Student: What is the target, and where does the binder sit on it?

Tutor: It is the protein component of ribonuclease P from Sphingobacteriaceae, or possibly one domain of it. The site spans helices, strands and loops, and is rich in lysine and arginine. All structures and effects on binding here come from prediction, not laboratory measurement.

Student: The target sequence is: MNTFHKEERLCSRKYLDLLFKNGSSFLLYPFRISYLFVPEAAAFPAQIVINVAKKRYKRAVDRNLLKRRTREVYRLHKQEFLYQHLAQPDRQLLLAVQFVGKQKYAFPFLEKKLCAALKKLTTSLEDVQGS

The starting design, a 94-residue minibinder, is: EYHVSEGDDVEVEKETKYGTFYADVEVVNVEVGEDTVTIVTIAALFDENDNFLGVVGVKEITLPRPVTKKDLEDAMEDFAREVLNAYEEKLANQ

This is the structural model for those sequences.
């Protein structure tokens, strides 16, 4: 069952501050991914925020469409591409997915790219944690 | 009374001697209380060529009820201006 619970939402001022001040990031077009581990024993291995800039998409309906598509891709694929690689129960991943694409890409394209970004992220986690 | 939603956002532009910059502030959380609405917002910066410069601020804002759309936008635009001013100062100190 592919679900998305309220506790999977990154919405804490404190954790958002930590993520954007101390986190690591990379670009995999059309997404910019920011991430940071925090010492947190939580029911879910990660929290996510999804953002689409008003600068690039002036209409709220377009921003909401892109957020909804991105969130749906995450909901469908997070177990396989992210959660099963987060094996430590005493920490939680903070994740920001920012859509920086120049077009209103359809679901299949977003699916391909976000899954690739999550795979790149899990590969990078060994390097970041080793630091 | 305006019903604040996740995704509500504003954009403010600032022309500086280092170029024109834009701050987009977006609501990412809403807590509705009996007498107040508390929101968490993130601020992202862009330059005039649409280059994403990063998320540079996070702010919790509490507004007394009833909240108007103008009250929300004014508070978020104030945060956007604060972020733009801080960025300009950062560039000036390089």
């Amino acid at each position: 069952m592919n679900t998305f619970h309220k506790e999977e939402r990154l919405c804490s001022r404190k954790y958002l501050d930590l993520l954007f001040k101390n986190g690591s990031s990379f670009l995999l077009y059309p997404f910019r991914i920011s991430y940071l581990f925090v010492p947190e024993a939580a029911a879910f291995p990660a929290q996510i925020v999804i953002n689409v800039a008003k600068k690039r998409y002036k209409r709220a309906v377009d921003r909401n469409l892109l957020k909804r598509r991105t969130r749906e891709v995450y909901r469908l694929h997070k177990q396989e591409f992210l959660y099963q690689h987060l094996a430590q129960p005493d920490r939680q991943l903070l994740l920001a997915v920012q859509f920086v694409g120049k077009q209103k890409y359809a679901f299949p394209f977003l699916e391909k790219k976000l899954c690739a970004a999550l795979k790149k992220l899990t590969t990078s986690l060994e390097d970041v944690q080793g630091s | 009374e305006y019903h604040v939603s996740e995704g509500d956002d504003v954009e403010v532009e600032k022309e500086t001697k280092y170029g024109t910059f834009y701050a987009d502030v977006e609501v990412v959380n809403v807590e509705v209380g009996e007498d107040t609405v508390t929101i968490v917002t993130i601020a992202a910066l862009f330059d005039e060529n649409d280059n994403f410069l990063g998320v540079v601020g996070v702010k919790e804002i509490t507004l007394p009820r009833p909240v108007t759309k103008k009250d929300l936008e004014d508070a978020m635009e104030d945060f956007a201006r604060e972020v733009l001013n801080a960025y300009e100062e950062k560039l000036a100190n390089q």

Each change goes into the template, the best binder so far, and is judged against it. What about valine 58 to isoleucine?

Tutor: Val58, on the binder's fourth strand, rests against the target's helical Arg13, Leu16 and Asp17. The change is predicted to weaken binding. Isoleucine touches the same residues, so the contacts don't explain the loss, though space may be tight.

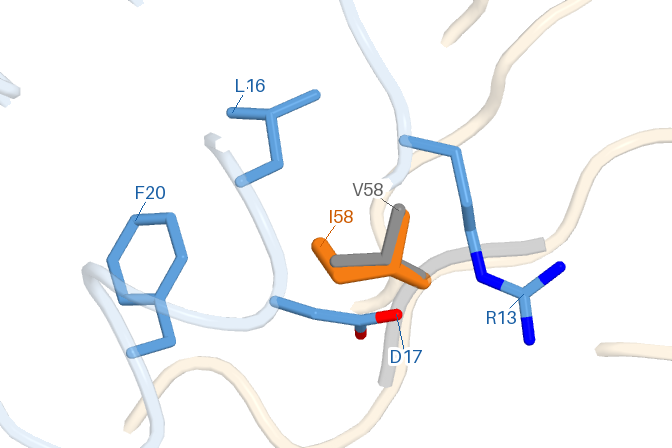
Valine 58 to isoleucine beside the target's Arg13, Leu16, Asp17 and Phe20, with the old side chain gray, the new one orange and target residues blue. Only one of the repeated predictions is pictured each time, with dashes for its possible hydrogen bonds; the text follows the consensus of the predictions, so the two can differ.

Student: And isoleucine 42 to tryptophan?

Tutor: Ile42, on the third strand, meets the target's Leu16 and Asn51. Predicted binding is far weaker. The binder cannot be placed reliably, perhaps because the large ring doesn't fit.

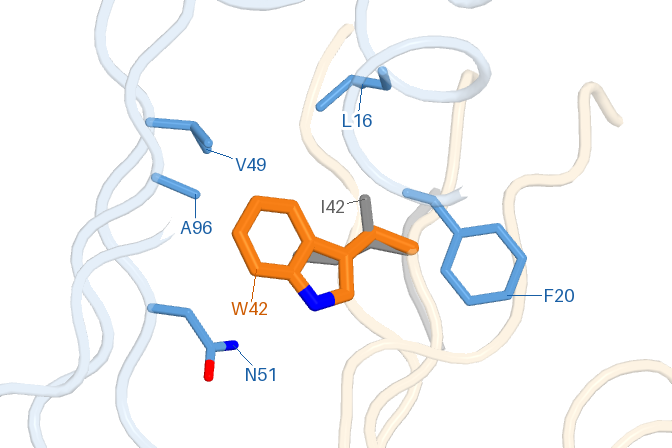
Isoleucine 42 to tryptophan near the target's Leu16, Phe20, Val49 and Asn51.

Student: What does valine 32 to proline do?

Tutor: Val32, on the second strand, has no lasting contact with the target. The predicted effect is neutral. Proline makes none either, so the template stays.

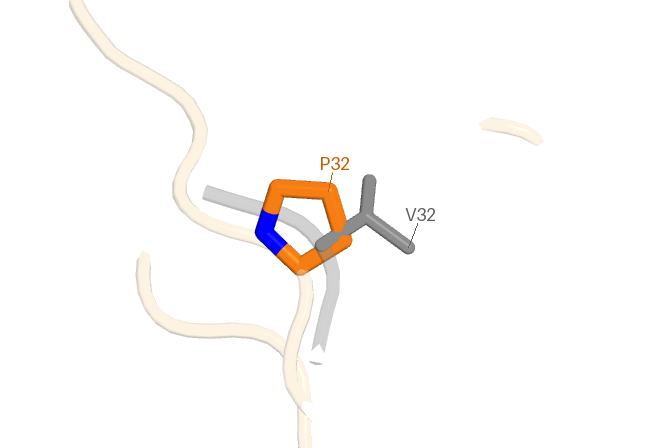
Valine 32 to proline, with no target residue close enough to draw.

Student: How about aspartate 24 to asparagine?

Tutor: Asp24, on the second strand, lies against the target's Lys54 and Lys55 and hydrogen-bonds to their backbone. This variant is expected to be a weaker binder. Asparagine touches the target's Ala53 and Lys54 without those bonds, and the binder's Asp9 loses its salt bridge and hydrogen bond to Lys54. A looser hold on this loop may be responsible.

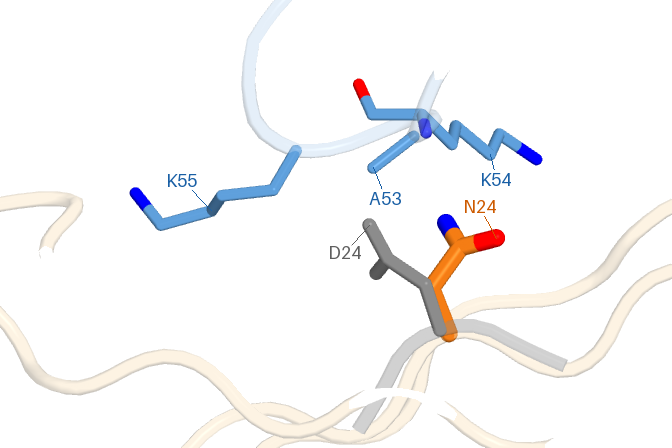
Aspartate 24 to asparagine beside the target's Ala53, Lys54 and Lys55.

Student: What about valine 4 to proline with glutamate 13 to lysine?

Tutor: Neither Val4, in a loop, nor Glu13, on the first strand, steadily touches the target. The pair is predicted to boost binding, and both enter the template. The new residues also stay off the interface, so contacts neither explain the gain nor show which change matters.

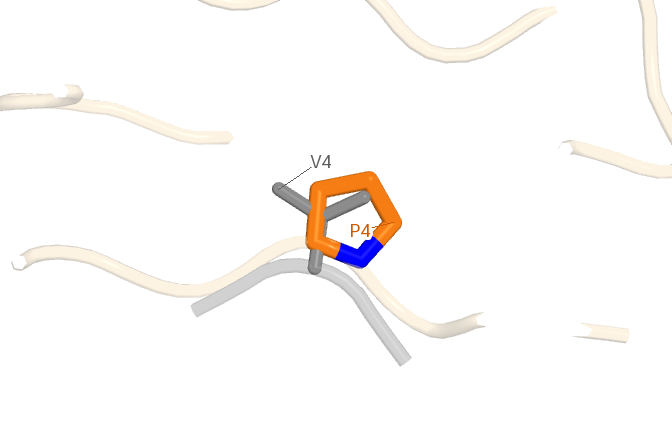
Valine 4 to proline, with no target residue near enough to show.

Student: And phenylalanine 52 to tyrosine?

Tutor: Phe52, in a binder loop, lies against the target's Arg32, Gln98 and Val100. Predicted binding is about the same, so phenylalanine stays. Tyrosine adds a hydrogen bond to Gln98 but loses Val100, possibly an even trade.

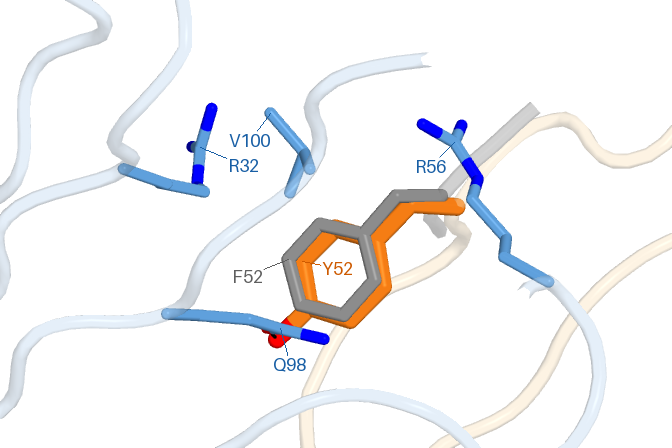
Phenylalanine 52 to tyrosine with the target's Arg32, Arg56, Gln98 and Val100.

Student: What happens with tyrosine 22 to tryptophan?

Tutor: Tyr22, on the second strand, leans on the target's Lys55. The change is predicted to strengthen binding and joins the template. Tryptophan has the same partner, but its broader ring may cover more of the lysine's hydrocarbon stem.

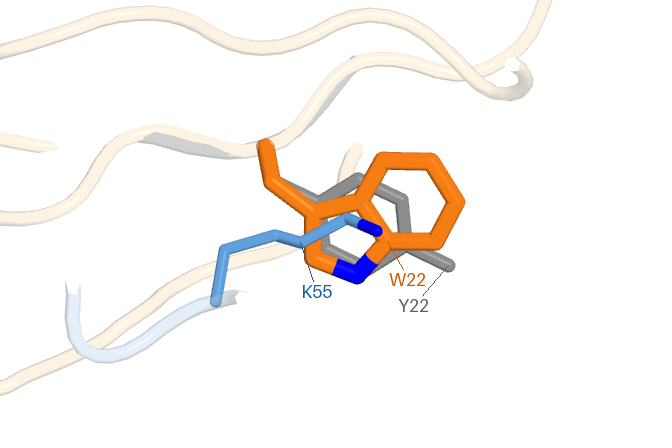
Tyrosine 22 to tryptophan next to the target's Lys55.

Student: And alanine 44 to methionine?

Tutor: Ala44, on the third strand, makes no consistent target contact. This variant is expected to be a stronger binder and becomes the template. Methionine reaches the target's Asn51 and Ala53, probably filling space that alanine leaves empty. The binder's Asp50 also gains a salt bridge to the target's Arg56, although the binder's Asp9 loses its hydrogen bond to the target's Lys54.

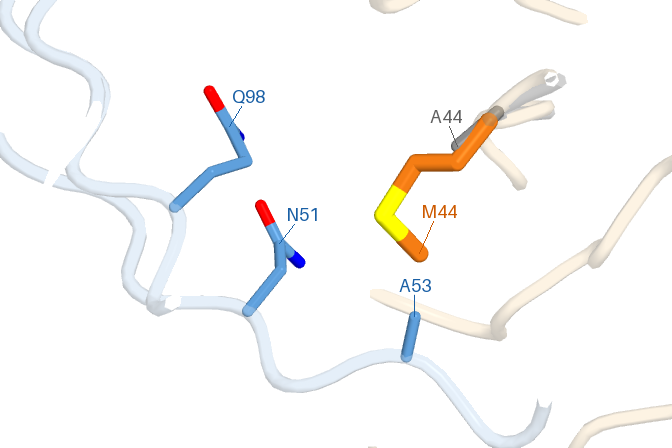
Alanine 44 to methionine near the target's Asn51, Ala53 and Gln98.

Student: How does glutamate 11 to methionine fare?

Tutor: Glu11, on the first strand, touches the target's Lys55, hydrogen-bonds to its backbone and forms a salt bridge with Lys58. Predicted binding hardly moves, and glutamate stays. Methionine lies along the target's Lys54 and Lys55, which may offset the lost polar bonds.

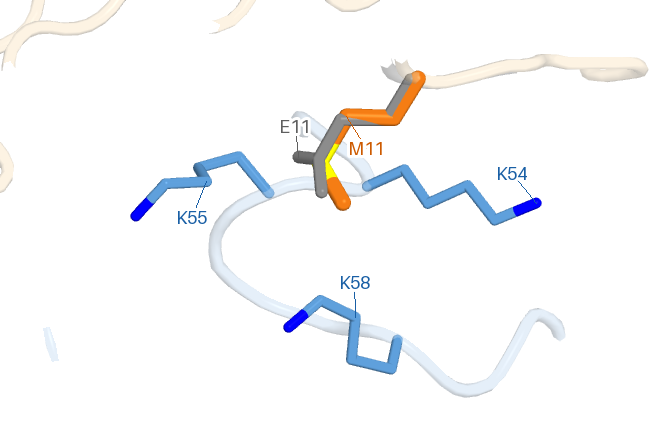
Glutamate 11 to methionine beside the target's Lys54, Lys55 and Lys58.

Student: What about tryptophan 22 to tyrosine with asparagine 29 to tyrosine?

Tutor: Both lie on the second strand: Trp22 touches the target's Lys55, while Asn29 touches its Cys11 and hydrogen-bonds to its Arg9. The predicted effect is negative. The tyrosines keep Lys55 and Cys11, but Arg9 loses its hydrogen bonds to binder residues 28 and 29, and the binder's Asp50 loses its salt bridge to the target's Arg56. Undoing the helpful tryptophan probably contributes, so the cost of Tyr29 alone is unclear.

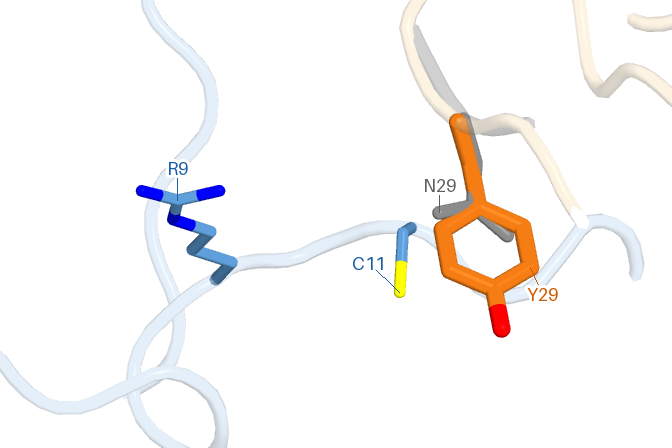
Asparagine 29 to tyrosine near the target's Arg9 and Cys11.

Student: And glutamate 26 to arginine with phenylalanine 46 to tyrosine?

Tutor: Glu26, on the second strand, hydrogen-bonds to the target's Asn51 and pairs with its Lys67. Phe46, on the third, meets the target's Ala53, Lys55 and Arg56. Together the changes are predicted to diminish binding sharply. Arginine loses both bonds and sits near the target's Arg63, while tyrosine keeps only Ala53 and Lys55. Charge repulsion is a plausible cause, though neither change is tried alone.

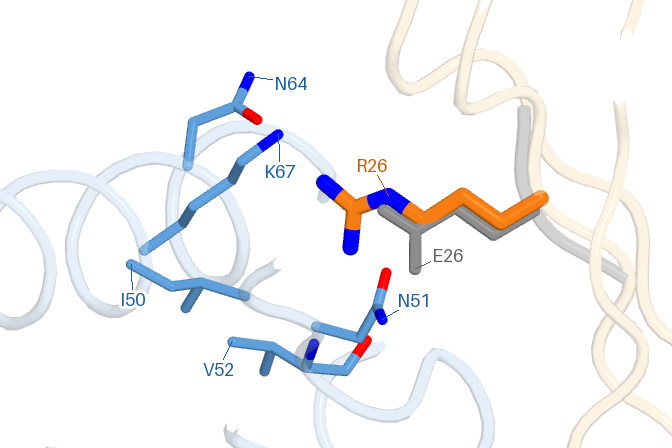
Glutamate 26 to arginine near the target's Asn51, Val52, Asn64 and Lys67.

Student: What of valine 28 to tryptophan with isoleucine 42 to methionine?

Tutor: Val28, on the second strand, touches the target's Val49 and makes a backbone hydrogen bond with its Arg9. In this template, Ile42 touches the target's Asn51. The variant is expected to be a much weaker binder. No dependable arrangement of the complex emerges; either replacement may crowd the interface.

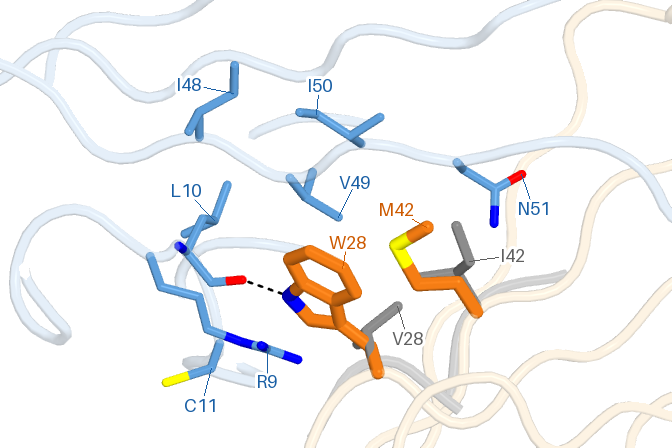
Valine 28 to tryptophan and isoleucine 42 to methionine near the target's Arg9, Cys11, Val49 and Asn51.

Student: And valine 58 to tyrosine with glutamate 60 to tyrosine?

Tutor: Both sit on the fourth strand against the target's Arg13, with Val58 also meeting its Leu16 and Asp17. The predicted effect is strongly negative. The binder's placement becomes uncertain, perhaps because the rings are too bulky beside this helix, though their separate effects are unknown.

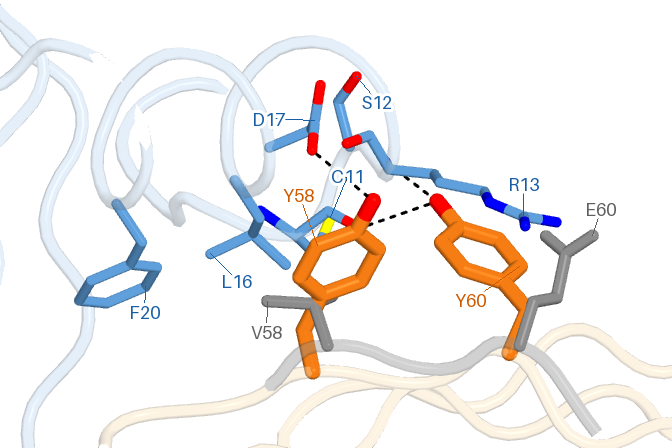
Valine 58 to tyrosine and glutamate 60 to tyrosine by the target's Arg13, Leu16 and Asp17.

Student: What does valine 55 to tyrosine do?

Tutor: Val55, in a binder loop, touches the target's Phe20. Predicted binding is essentially unchanged, so valine remains. Tyrosine keeps Phe20, reaches the target's Ala96 and hydrogen-bonds to its Asn51. There seems to be room here, but losses elsewhere, such as the binder's Val28 leaving the target's Val49, may cancel the gains.

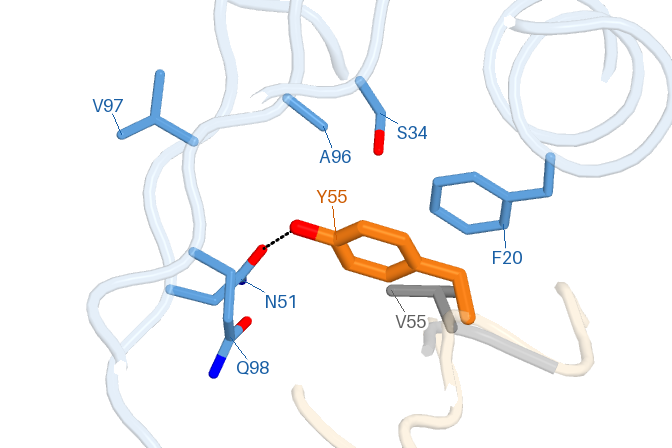
Valine 55 to tyrosine among the target's Phe20, Asn51, Ala96 and Gln98.

Student: How about valine 40 to aspartate?

Tutor: Val40, on the third strand, sits against the target's Arg13. The change is predicted to weaken binding greatly. Aspartate only grazes the target's Cys11 and Arg13, and the binder's Glu26 loses its hydrogen bond to the target's Asn51. No salt bridge forms, so this spot probably needs nonpolar contact despite the nearby positive charge.

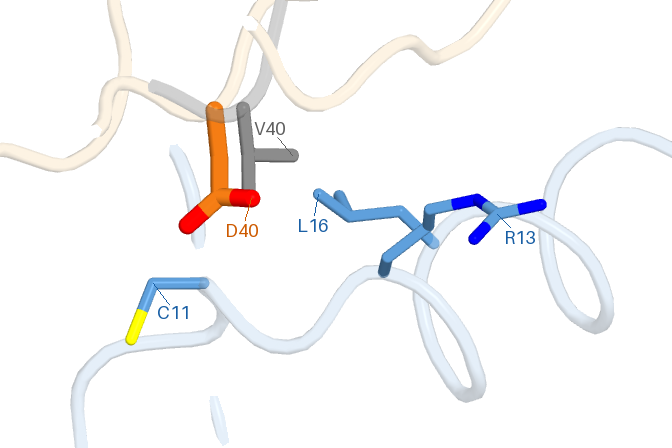
Valine 40 to aspartate near the target's Cys11, Arg13 and Leu16.

Student: And glutamate 6 to tryptophan with glycine 54 to glutamine?

Tutor: Both are in loops: Glu6 forms a salt bridge with the target's Arg9, and Gly54 just brushes its Arg32. Predicted binding is much weaker. Neither new residue holds a target contact. The missing salt bridge may matter, as may the loss of glycine's backbone freedom.

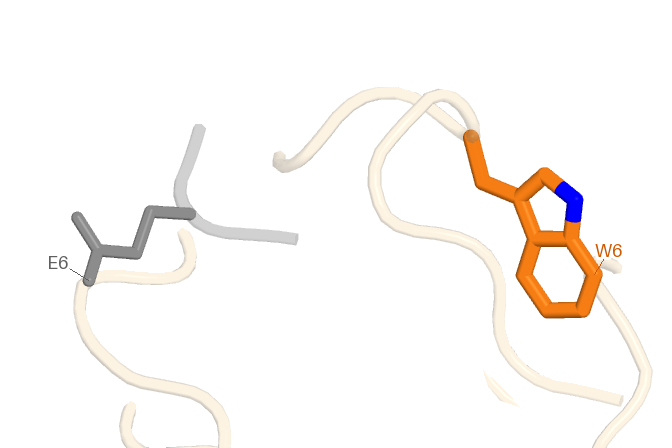
Glutamate 6 to tryptophan, with the old binder laid onto the new pose and no target residue close enough to draw.

Student: What about aspartate 24 to leucine with phenylalanine 46 to glutamine?

Tutor: Asp24 hydrogen-bonds to the backbone of the target's Lys54 and Lys55, and Phe46 lies against its Ala53, Lys55 and Arg56. The predicted effect is roughly neutral, leaving the template as it is. Leucine touches Ala53 and Lys54 without hydrogen bonds, while glutamine bonds to the Lys55 backbone. That may replace part of the hold that the asparagine variant loses, though leucine's nonpolar contact could also compensate.

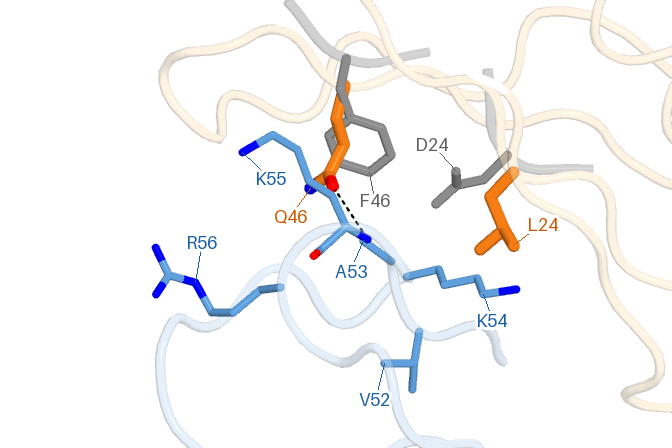
Aspartate 24 to leucine and phenylalanine 46 to glutamine along the target's Ala53, Lys54, Lys55 and Arg56.

Student: And asparagine 51 to phenylalanine with glutamate 60 to aspartate?

Tutor: The binder's own Asn51, in a loop, lightly touches the target's Arg56, and Glu60 rests on the target's Arg13. This pair is predicted to diminish binding. Phenylalanine finds no steady partner, while aspartate keeps Arg13 and adds a salt bridge to it. The contacts don't readily explain the loss, and either change could cause it.

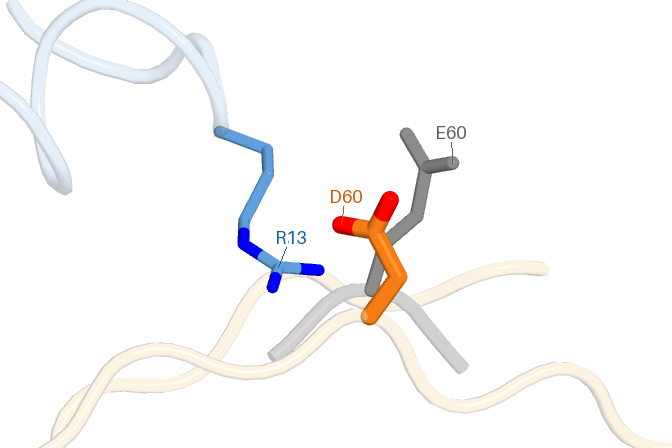
Glutamate 60 to aspartate beside the target's Arg13.

Student: What happens with glycine 54 to phenylalanine?

Tutor: Gly54 makes only glancing contact with the target's Arg32. Predicted binding is weaker. Phenylalanine gains no lasting contact, and the binder's Met44 leaves the target's Ala53. As with glutamine here, a side chain may disturb a loop shape that suits glycine.

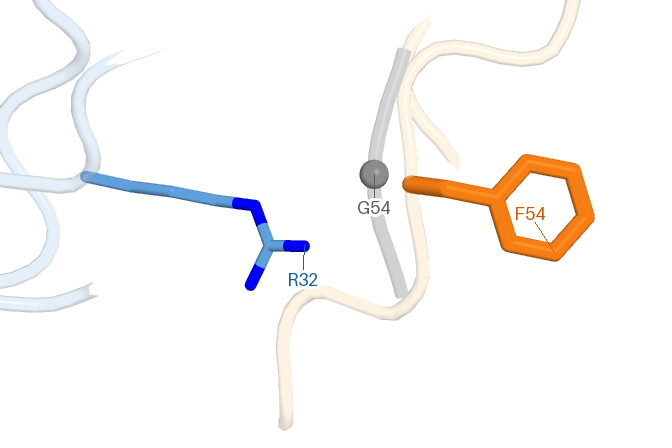
Glycine 54 to phenylalanine near the target's Arg32.

Student: Which design comes out best overall?

Tutor: The template carrying valine 4 to proline, glutamate 13 to lysine, tyrosine 22 to tryptophan and alanine 44 to methionine. It is expected to be a far stronger binder than the starting design, and its interface is predicted with confidence.

Its sequence is: EYHPSEGDDVEVKKETKYGTFWADVEVVNVEVGEDTVTIVTIAMLFDENDNFLGVVGVKEITLPRPVTKKDLEDAMEDFAREVLNAYEEKLANQ

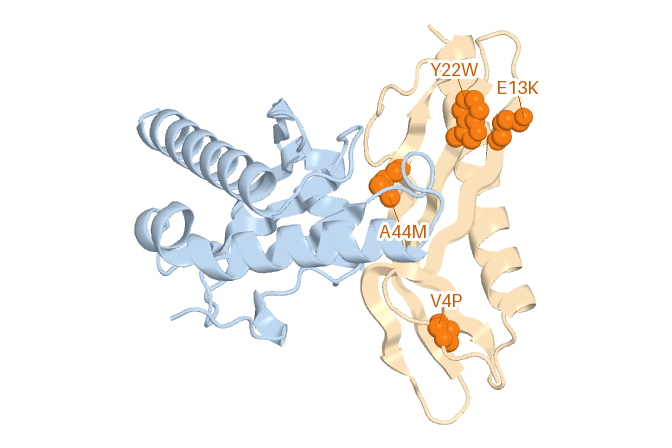
The whole final complex, with the target pale blue, the binder pale orange and side chains that differ from the start as orange spheres.

Student: So what does this target want from a binder?

Tutor: The predictions favor acidic and polar groups facing its basic residues. In the best design, the binder's Glu6 and Asn29 engage the target's Arg9, its Glu26 engages Lys67, and its Asp9, Asp24 and Asp50 hold the target loop from Lys54 to Arg56. They also favor a broad ring at binder position 22, against the target's Lys55, and methionine at 44, reaching the target's Asn51 and Ala53. Compact nonpolar side chains appear to suit binder positions 28, 40, 42 and 58, and glycine suits 54. Positions 11, 52 and 55 accept the alternatives tried, as do 24 and 46 when changed together, without predicted gain.

The predictions argue against tryptophan at 42, aspartate at 40, asparagine at 24, phenylalanine at 54 and even isoleucine at 58. Less certainly, since the evidence comes from paired changes, they warn against positive charge at 26 and large rings at 6, 28, 58 and 60.